A lone tryptophan, set in a strand between an arginine-rich stretch and a loop of glycines and serines, marked the site studied on a bacterial phosphoribosyl-AMP cyclohydrolase. The binder was an antibody Fv. No experimental data stood behind the structures or binding outcomes; all were predictions.

Target sequence: MTTDPIEPKCREQGSEFLPKFDSNGLLSAVVTHAETAEVLMVAFMDREALDATIASGEAHFHSRSRGRLWKKGESSGHVLKVAEIGVDCDQDALVLRCHPQGPTCHTGAASCFYRRLEDGSLHRV

Starting Fv: VH: EVQLVQSGAEVKKPGSSVKVSCKASGGNSRIGILSWVRQAPGQGLEWMGVIILLMDTTNYAQKFQGRVTITADESTSTAYMELSSLRSEDTAVYYCAREDDEPWYFDSWGQGTLVTVSS VL: NFMLTQPHSVSESPGKTVTISCTRSSGSITSSDVQWYQQRPGSAPTTVIQEDSNRPSGVPDRFSGSIDSSSNSASLTISGLKTEDEADYYCQSDEDDTDIIVFGGGTKLTVL

A model of the two together, with the target as the first chain:
């Protein structure tokens, strides 16, 4: 049972941007490469992170481990410049189509999805 | 590759203050998230505090609360640490260290600044 | 707050393997990541392990990190010891949901 006061029809059929945050105040954000559509990372946004992303054009997230706003690439300079924000049907998840300004993963990889699960073990791709 | 270059050694009298600078240069020269860590002669590393420019916040270790002030200026890519009411126990090498935005490890360290407090 | 306890010193011969422990006093070692730093005399520290077990670029693969949740500890293991590995080693972690950073007391590694 939802405590969201907005009826599902408004989010699914209307034209108004009505992001739906979960009980922790978060929604999922999938980051893809604007040119290749490759999935680069998945993170979470609260209202503050979403507003900061829209205002700056550079991806911001909510760090669940630190409980605060963080900007991807703030220290490294490897920011994610947002070209497009896709919104899923019930507006509880986003796709950020980005032009990465360097490796997206802190490991130096272009994508955080640099391993594949095979036979119960992780193998680099 | 970022390099953190600190100001030179200082000799101070008890009761005075010291302000150490830390300039980021090379590769990505952003301050972003930067900590100060000190090391007394023959002793271990002691975290003093952090500045987080995105949040416009600072957090200090309890031991230094009220005596330390950490500031930064991204237009010059320079961070500062000021320690007041100096005493002989504050004699140490002071390091700046830039933190990765995730996973919160130090990805670059300054060369260190020796501060000697003597009468 | 918690403390990270390391042995004061360890020693071992070139070519051998040494393990340096880092025990957390309260709360779980698994609640936050553990980093390891190497500091040679007169030099600033450098990172040898991040996120419990990952090596930054340029760190030899003979350096490895691990977590043992049953003893509430992290370990740095250096195999194939070289004389250049003689240094002080510090573990570091953080208080969960805060910006507070904690260093271990440091371990002096002597390579004899």
């Amino acid at each position: 049972m939802t405590t969201d006061p907005i009826e599902p029809k408004c989010r699914e059929q209307g034209s108004e941007f009505l992001p739906k945050f979960d009980s922790n105040g978060l929604l999922s954000a999938v980051v893809t490469h604007a040119e290749t559509a490759e999935v680069l990372m998945v993170a979470f946004m609260d209202r503050e992170a979403l507003d900061a992303t829209i205002a700056s054009g550079e991806a911001h997230f909510h760090s669940r481990s630190r409980g605060r706003l963080w900007k991807k690439g703030e220290s490294s300079g490897h920011v994610l410049k947002v070209a497009e924000i896709g919104v899923d049907c019930d507006q509880d998840a986003l796709v950020l189509r980005c032009h990465p300004q360097g490796p997206t993963c802190h490991t130096g990889a272009a994508s955080c999805f640099y391993r594949r699960l095979e036979d119960g073990s992780l193998h680099r791709v | 590759e970022v390099q953190l270059v600190q100001s030179g050694a200082e000799v101070k009298k008890p009761g005075s203050s010291v302000k150490v600078s830390c300039k980021a240069s090379g590769g990505n020269s952003r301050i972003g998230i930067l900590s100060w860590v000190r090391q007394a002669p023959g002793q271990g590393l002691e975290w003093m505090g952090v500045i987080i420019l995105l949040m416009d916040t600072t957090n200090y270790a309890q031991k230094f609360q009220g005596r330390v002030t950490i500031t930064a200026d991204e237009s010059t890519s320079t961070a500062y640490m000021e320690l007041s009411s100096l005493r002989s126990e504050d004699t140490a090498v002071y390091y700046c260290a830039r933190e990765d935005d995730e996973p919160w490890y130090f990805d670059s360290w300054g060369q260190g600044t020796l501060v000697t407090v003597s009468s | 707050n918690f403390m990270l306890t390391q042995p004061h010193s360890v020693s071992e011969s070139p070519g051998k393997t040494v393990t340096i422990s880092c025990t957390r006093s309260s709360g779980s070692i698994t609640s936050s990541d553990v980093q390891w730093y190497q500091q040679r005399p007169g030099s600033a520290p450098t990172t040898v392990i991040q996120e419990d077990s990952n090596r930054p670029s340029g760190v030899p693969d003979r350096f490895s990190g691990s977590i043992d949740s049953s003893s509430n500890s992290a370990s740095l293991t250096i195999s194939g010891l070289k004389t250049e590995d003689e240094a002080d080693y510090y573990c570091q972690s953080d208080e969960d949901d805060t910006d507070i950073i904690v260093f271990g007391g440091g371990t002096k590694l002597t390579v004899l």

Numbering ran sequentially along each chain, without an antibody scheme. Binder residues were labelled heavy or light, and all others belonged to the target. Each mutant was made from and compared with the reference, the best design so far. The starting Fv, the initial reference, could not be placed reliably on the target.

The first mutant combined heavy D100G and D101F in CDR-H3 with light T98L in CDR-L3; none of the old residues had dependable contacts. Set against the reference, it was predicted to be a weaker binder and was dropped. Its placement was also uncertain, so contacts could not explain the loss, and no single substitution could be blamed.

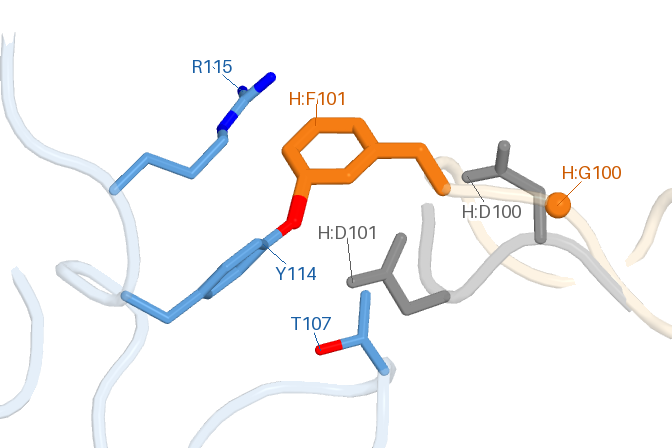
Heavy D101F and D100G near target T107, Y114 and R115, with the old binder laid onto the new pose (old side chains gray, new ones orange, target residues blue). Throughout, dashed lines are the polar contacts of just the one model drawn; a bond that most other predictions lack is treated as absent in the text.

Light Q50T shortened a framework glutamine whose contacts were likewise unknown. The model expected binding to hold, and the reference stayed. The Fv still had no settled position, which left little to infer about this residue.

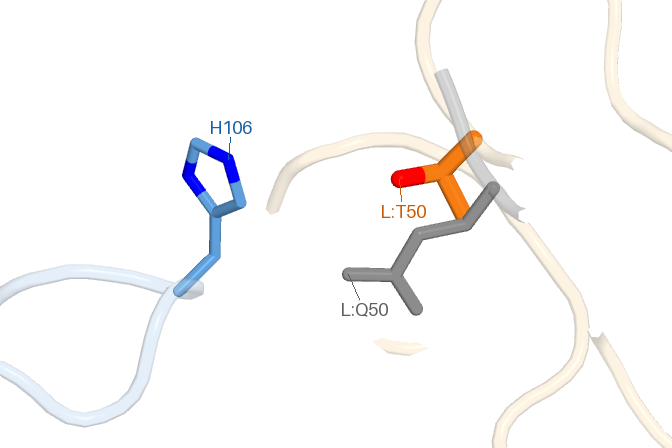
Light Q50T with target H106.

Heavy E99L replaced a CDR-H3 glutamate, also without assignable partners, with a hydrophobic side chain. With this substitution, predicted engagement with the target was greatly enhanced, and the mutant became the reference. The complex now had a well-defined arrangement, in which the backbone of heavy L99 hydrogen-bonded to S75. That bond did not itself require leucine, so the benefit was probably indirect: removing a charge or improving local packing may have helped CDR-H3 take a suitable shape.

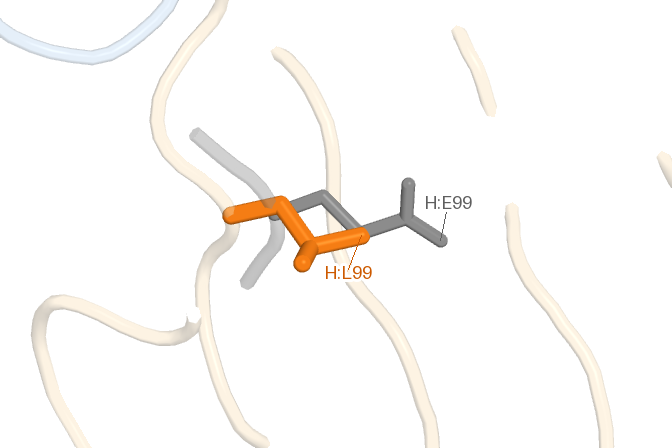
Heavy E99L, with no target residue near enough to draw.

Heavy D100F changed the next residue, an aspartate that only grazed S75, S76 and H106. Of the two designs, the better predicted binder was by far the mutant, which became the reference. The phenylalanine packed against S76 and H106. Heavy D101 gained contact with G73 and a hydrogen bond to the E74 backbone, while heavy R30 lost its own bond to that backbone and met G77. Heavy I52 lost contact with R68. The ring plausibly filled space that aspartate had used poorly and helped seat its neighbor against the target loop.

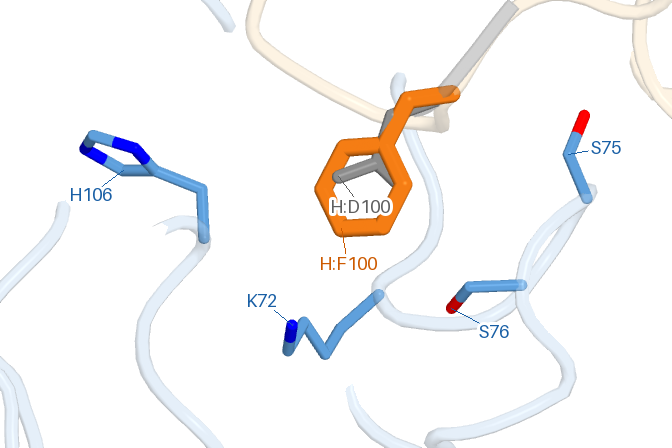
Heavy D100F among target K72, S75, S76 and H106.

Heavy L99F came together with light Q50N and E51K. In the reference, heavy L99 made its backbone bond to S75, light Q50 brushed H106, and light E51 in CDR-L2 both lay against H106 and hydrogen-bonded to it. The mutant was predicted to bind far worse and was discarded. It could no longer be positioned with confidence. Reversing the charge beside H106 or crowding CDR-H3 with a larger ring could each have contributed, but the substitutions were not separated.

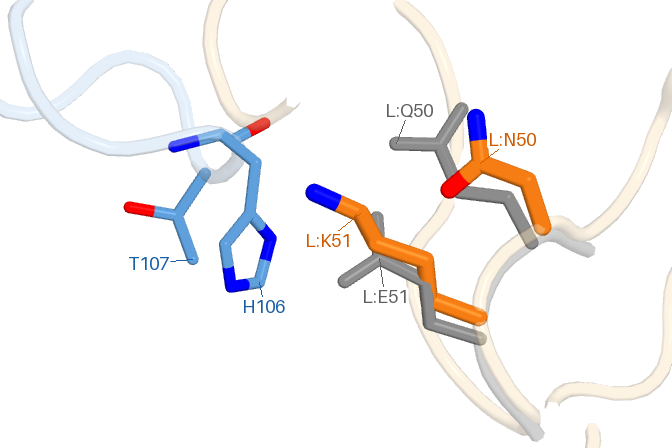
Light E51K and Q50N near target H106 and T107, with the mutant laid onto the reference pose.

Heavy R30N replaced a CDR-H1 arginine that rested on S75 and G77. Against the reference, this mutant was a much weaker predicted binder and was not kept. The asparagine only skimmed E74. Nearby, heavy N28 gained contact with G77 but lost its hydrogen bond to the S76 backbone, and heavy I33 lost both its packing against E74 and its backbone bond to S75. The damage therefore seemed to involve a wider shift of CDR-H1 along the target loop.

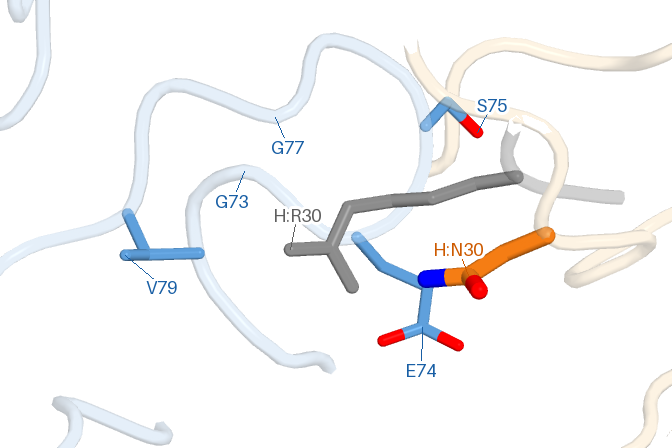
Heavy R30N with target G73, E74, S75, G77 and V79.

Light D96I removed a CDR-L3 aspartate that contacted S65 and R66, with a hydrogen bond to the first and a salt bridge to the second. Binding was expected to stay about level, and the reference was retained. Isoleucine still packed against both residues and made a backbone hydrogen bond to R66. The salt bridge appeared dispensable, perhaps because the new contacts compensated for it.

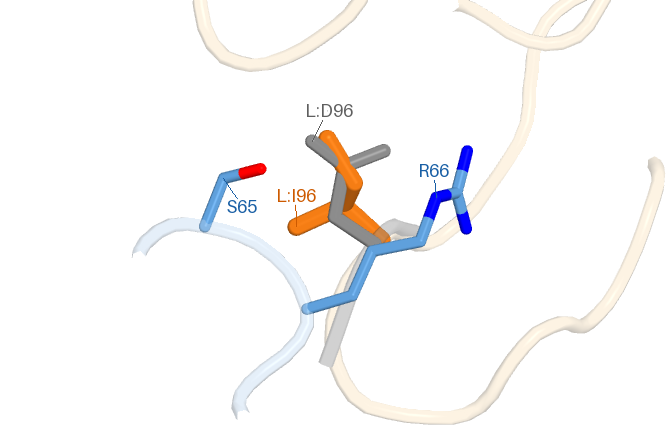
Light D96I beside target S65 and R66.

Heavy I31F, D101T and W104Y were made together. Heavy I31 had only slight contact with S75, and heavy W104 leaned on R66. Heavy D101 packed against W70, G73 and E74 and hydrogen-bonded to the backbone of G73 through S76, as well as to the S76 side chain. With these substitutions, modelled engagement was severely impaired, and the reference stood. No reliable complex emerged. Loss of the aspartate's hydrogen bonds was a likely cause, although this mutant alone could not establish that.

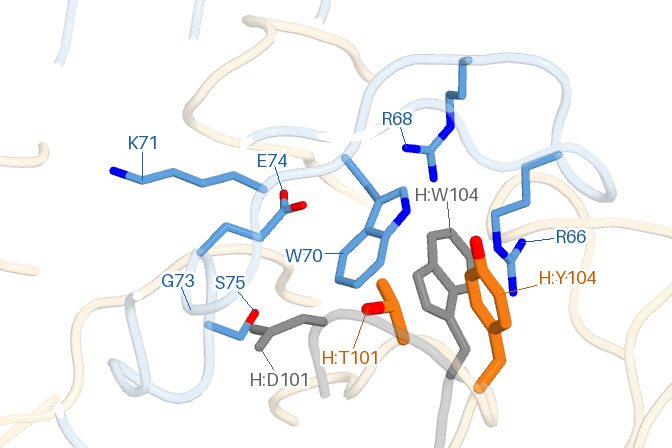
Heavy D101T and W104Y laid onto the reference pose, near target R66, R68, W70 and G73 through S75.

Heavy Y105F was combined with light D96K and D97K. Heavy Y105 had just reached H106, light D96 held its hydrogen bond to S65 and salt bridge to R66, and light D97 lightly touched those same two residues. Between reference and mutant, the better predicted binder was the mutant, and all three substitutions were carried forward. Heavy F105 made no consistent target contact. Light K96 stayed against S65 and R66, despite bringing a like charge near the arginine, while light K97 packed against S65 and hydrogen-bonded to the R64 backbone. That new bond may have helped, but the gain belonged to the set as a whole.

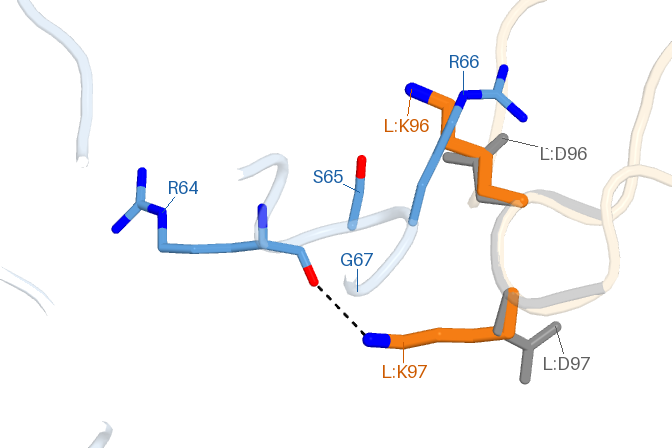
Light D96K and D97K along target R64, S65, R66 and G67.

Heavy W104Y was then made alone, replacing the indole that lay against R66. The mutant bound worse in the prediction and was set aside. Tyrosine kept contact with R66 and even added a hydrogen bond to R68. The broader tryptophan ring probably offered the arginine a better surface for packing and cation–π interaction, which the extra bond did not make up for.

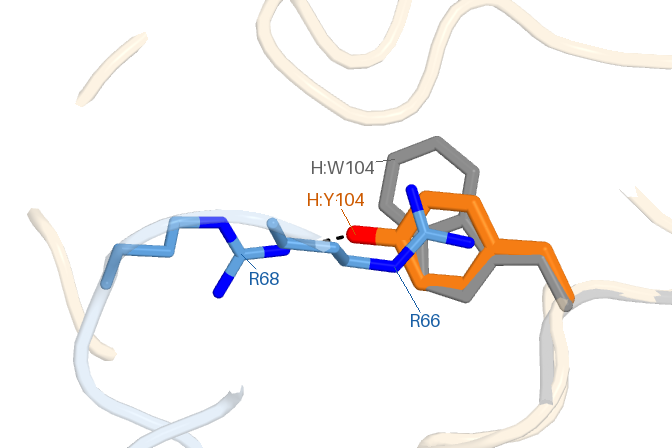
Heavy W104Y with target R66 and R68.

Heavy I33L moved the branch point of a CDR-H1 side chain that contacted E74. Set against the reference, the mutant was computed to be a roughly equivalent binder, so isoleucine stayed. Leucine touched both E74 and S75. Either aliphatic shape seemed to fit, and the added contact brought no evident advantage.

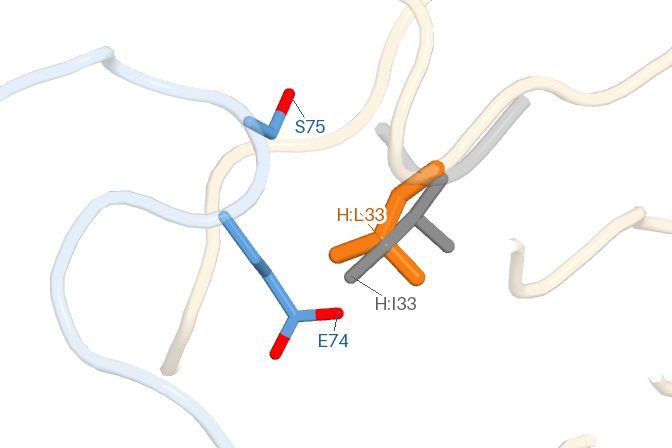
Heavy I33L beside target E74 and S75.

Heavy D101R changed only the aspartate that sat against W70 and hydrogen-bonded along the loop from G73 to S76. The model expected binding to fall sharply, and the substitution was rejected. The Fv lost its defined placement. A small carboxylate is well suited to accepting hydrogen bonds from a run of backbone amides, and a long, positive arginine could presumably neither fit that space nor accept those bonds.

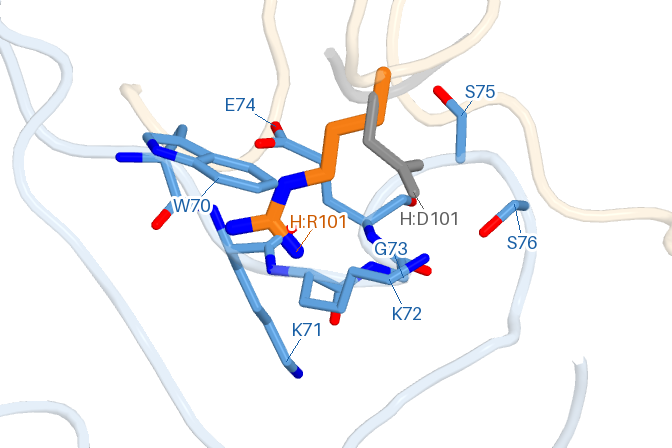
Heavy D101R laid onto the reference pose, with target W70 through S76.

Heavy R98L replaced an arginine at the base of CDR-H3 that made only marginal contact with S75. With leucine there, predicted engagement was impaired, so the arginine was kept. The faint S75 contact persisted, but other residues shifted. Heavy N28 traded its hydrogen bond to the S75 backbone for contact with G77, heavy R30 left G77 and came near the like charge of K71, and heavy D101 lost its packing against W70. Heavy R98 thus seemed to support the arrangement of the binding loops.

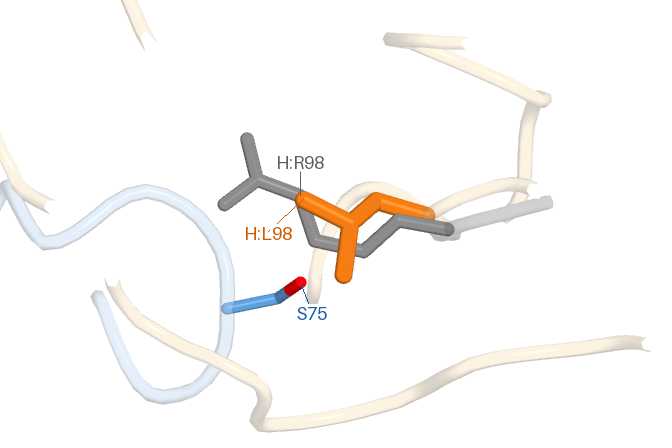
Heavy R98L with target S75.

Heavy R30T returned to the arginine lying against S75 and G77. Neither the reference nor the mutant was clearly the better predicted binder, and the reference remained. Threonine kept the contact with S75 alone. Neither length nor positive charge therefore appeared essential here. Asparagine had lost the S75 contact, which might explain the difference, although it had been tested on an earlier reference.

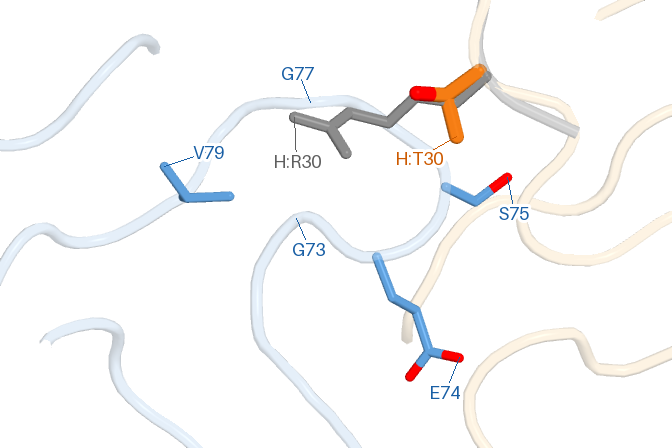
Heavy R30T with target G73, E74, S75, G77 and V79.

Heavy W104D put an acid in place of the tryptophan resting on R66. The mutant was predicted to bind much worse and was not adopted. Aspartate still contacted R66 and formed a salt bridge with it, but heavy D101 lost its packing against W70 and E74. As with tyrosine, a new polar interaction did not replace the large ring, which may also have helped keep CDR-H3 seated.

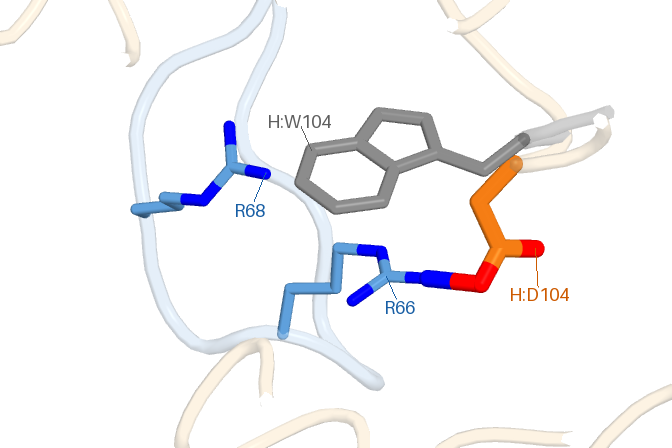
Heavy W104D with target R66 and R68.

The best design overall carried heavy E99L, D100F and Y105F with light D96K and D97K. It was predicted to bind far better than the starting Fv, and its interface was modelled with confidence.

Final Fv: VH: EVQLVQSGAEVKKPGSSVKVSCKASGGNSRIGILSWVRQAPGQGLEWMGVIILLMDTTNYAQKFQGRVTITADESTSTAYMELSSLRSEDTAVYYCARLFDEPWFFDSWGQGTLVTVSS VL: NFMLTQPHSVSESPGKTVTISCTRSSGSITSSDVQWYQQRPGSAPTTVIQEDSNRPSGVPDRFSGSIDSSSNSASLTISGLKTEDEADYYCQSDEKKTDIIVFGGGTKLTVL

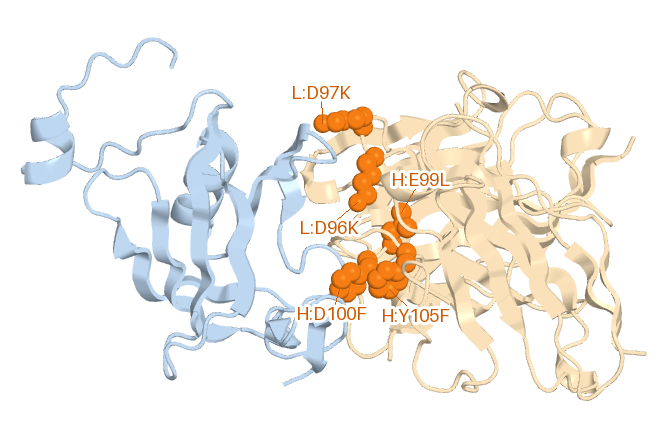
The whole final complex, with the target pale blue, the binder pale orange and the side chains that differ from the start as orange spheres.

The predictions favored an interface centered on CDR-H3: leucine rather than glutamate at heavy 99, a phenylalanine at heavy 100 against S76 and H106, a small acid at heavy 101 gripping the backbone from G73 to S76, and a tryptophan at heavy 104 against R66. Arginine at heavy 98 appeared to support this arrangement. In CDR-H1, heavy 30 accepted arginine or threonine, and heavy 33 isoleucine or leucine. Light 96 was tolerant, and lysines at light 96 and 97 were favored in company with heavy F105.

The modelled interface also placed heavy L54 and M55 against the strand around L69, light E51 against H106, and the acids heavy E102, light D94 and light D99 in salt bridges with R66, though none of these was tested alone. The predictions argued against reversing the charge at heavy 101, placing asparagine at heavy 30 or leucine at heavy 98, and trading the large ring at heavy 104 for a hydrogen bond or salt bridge.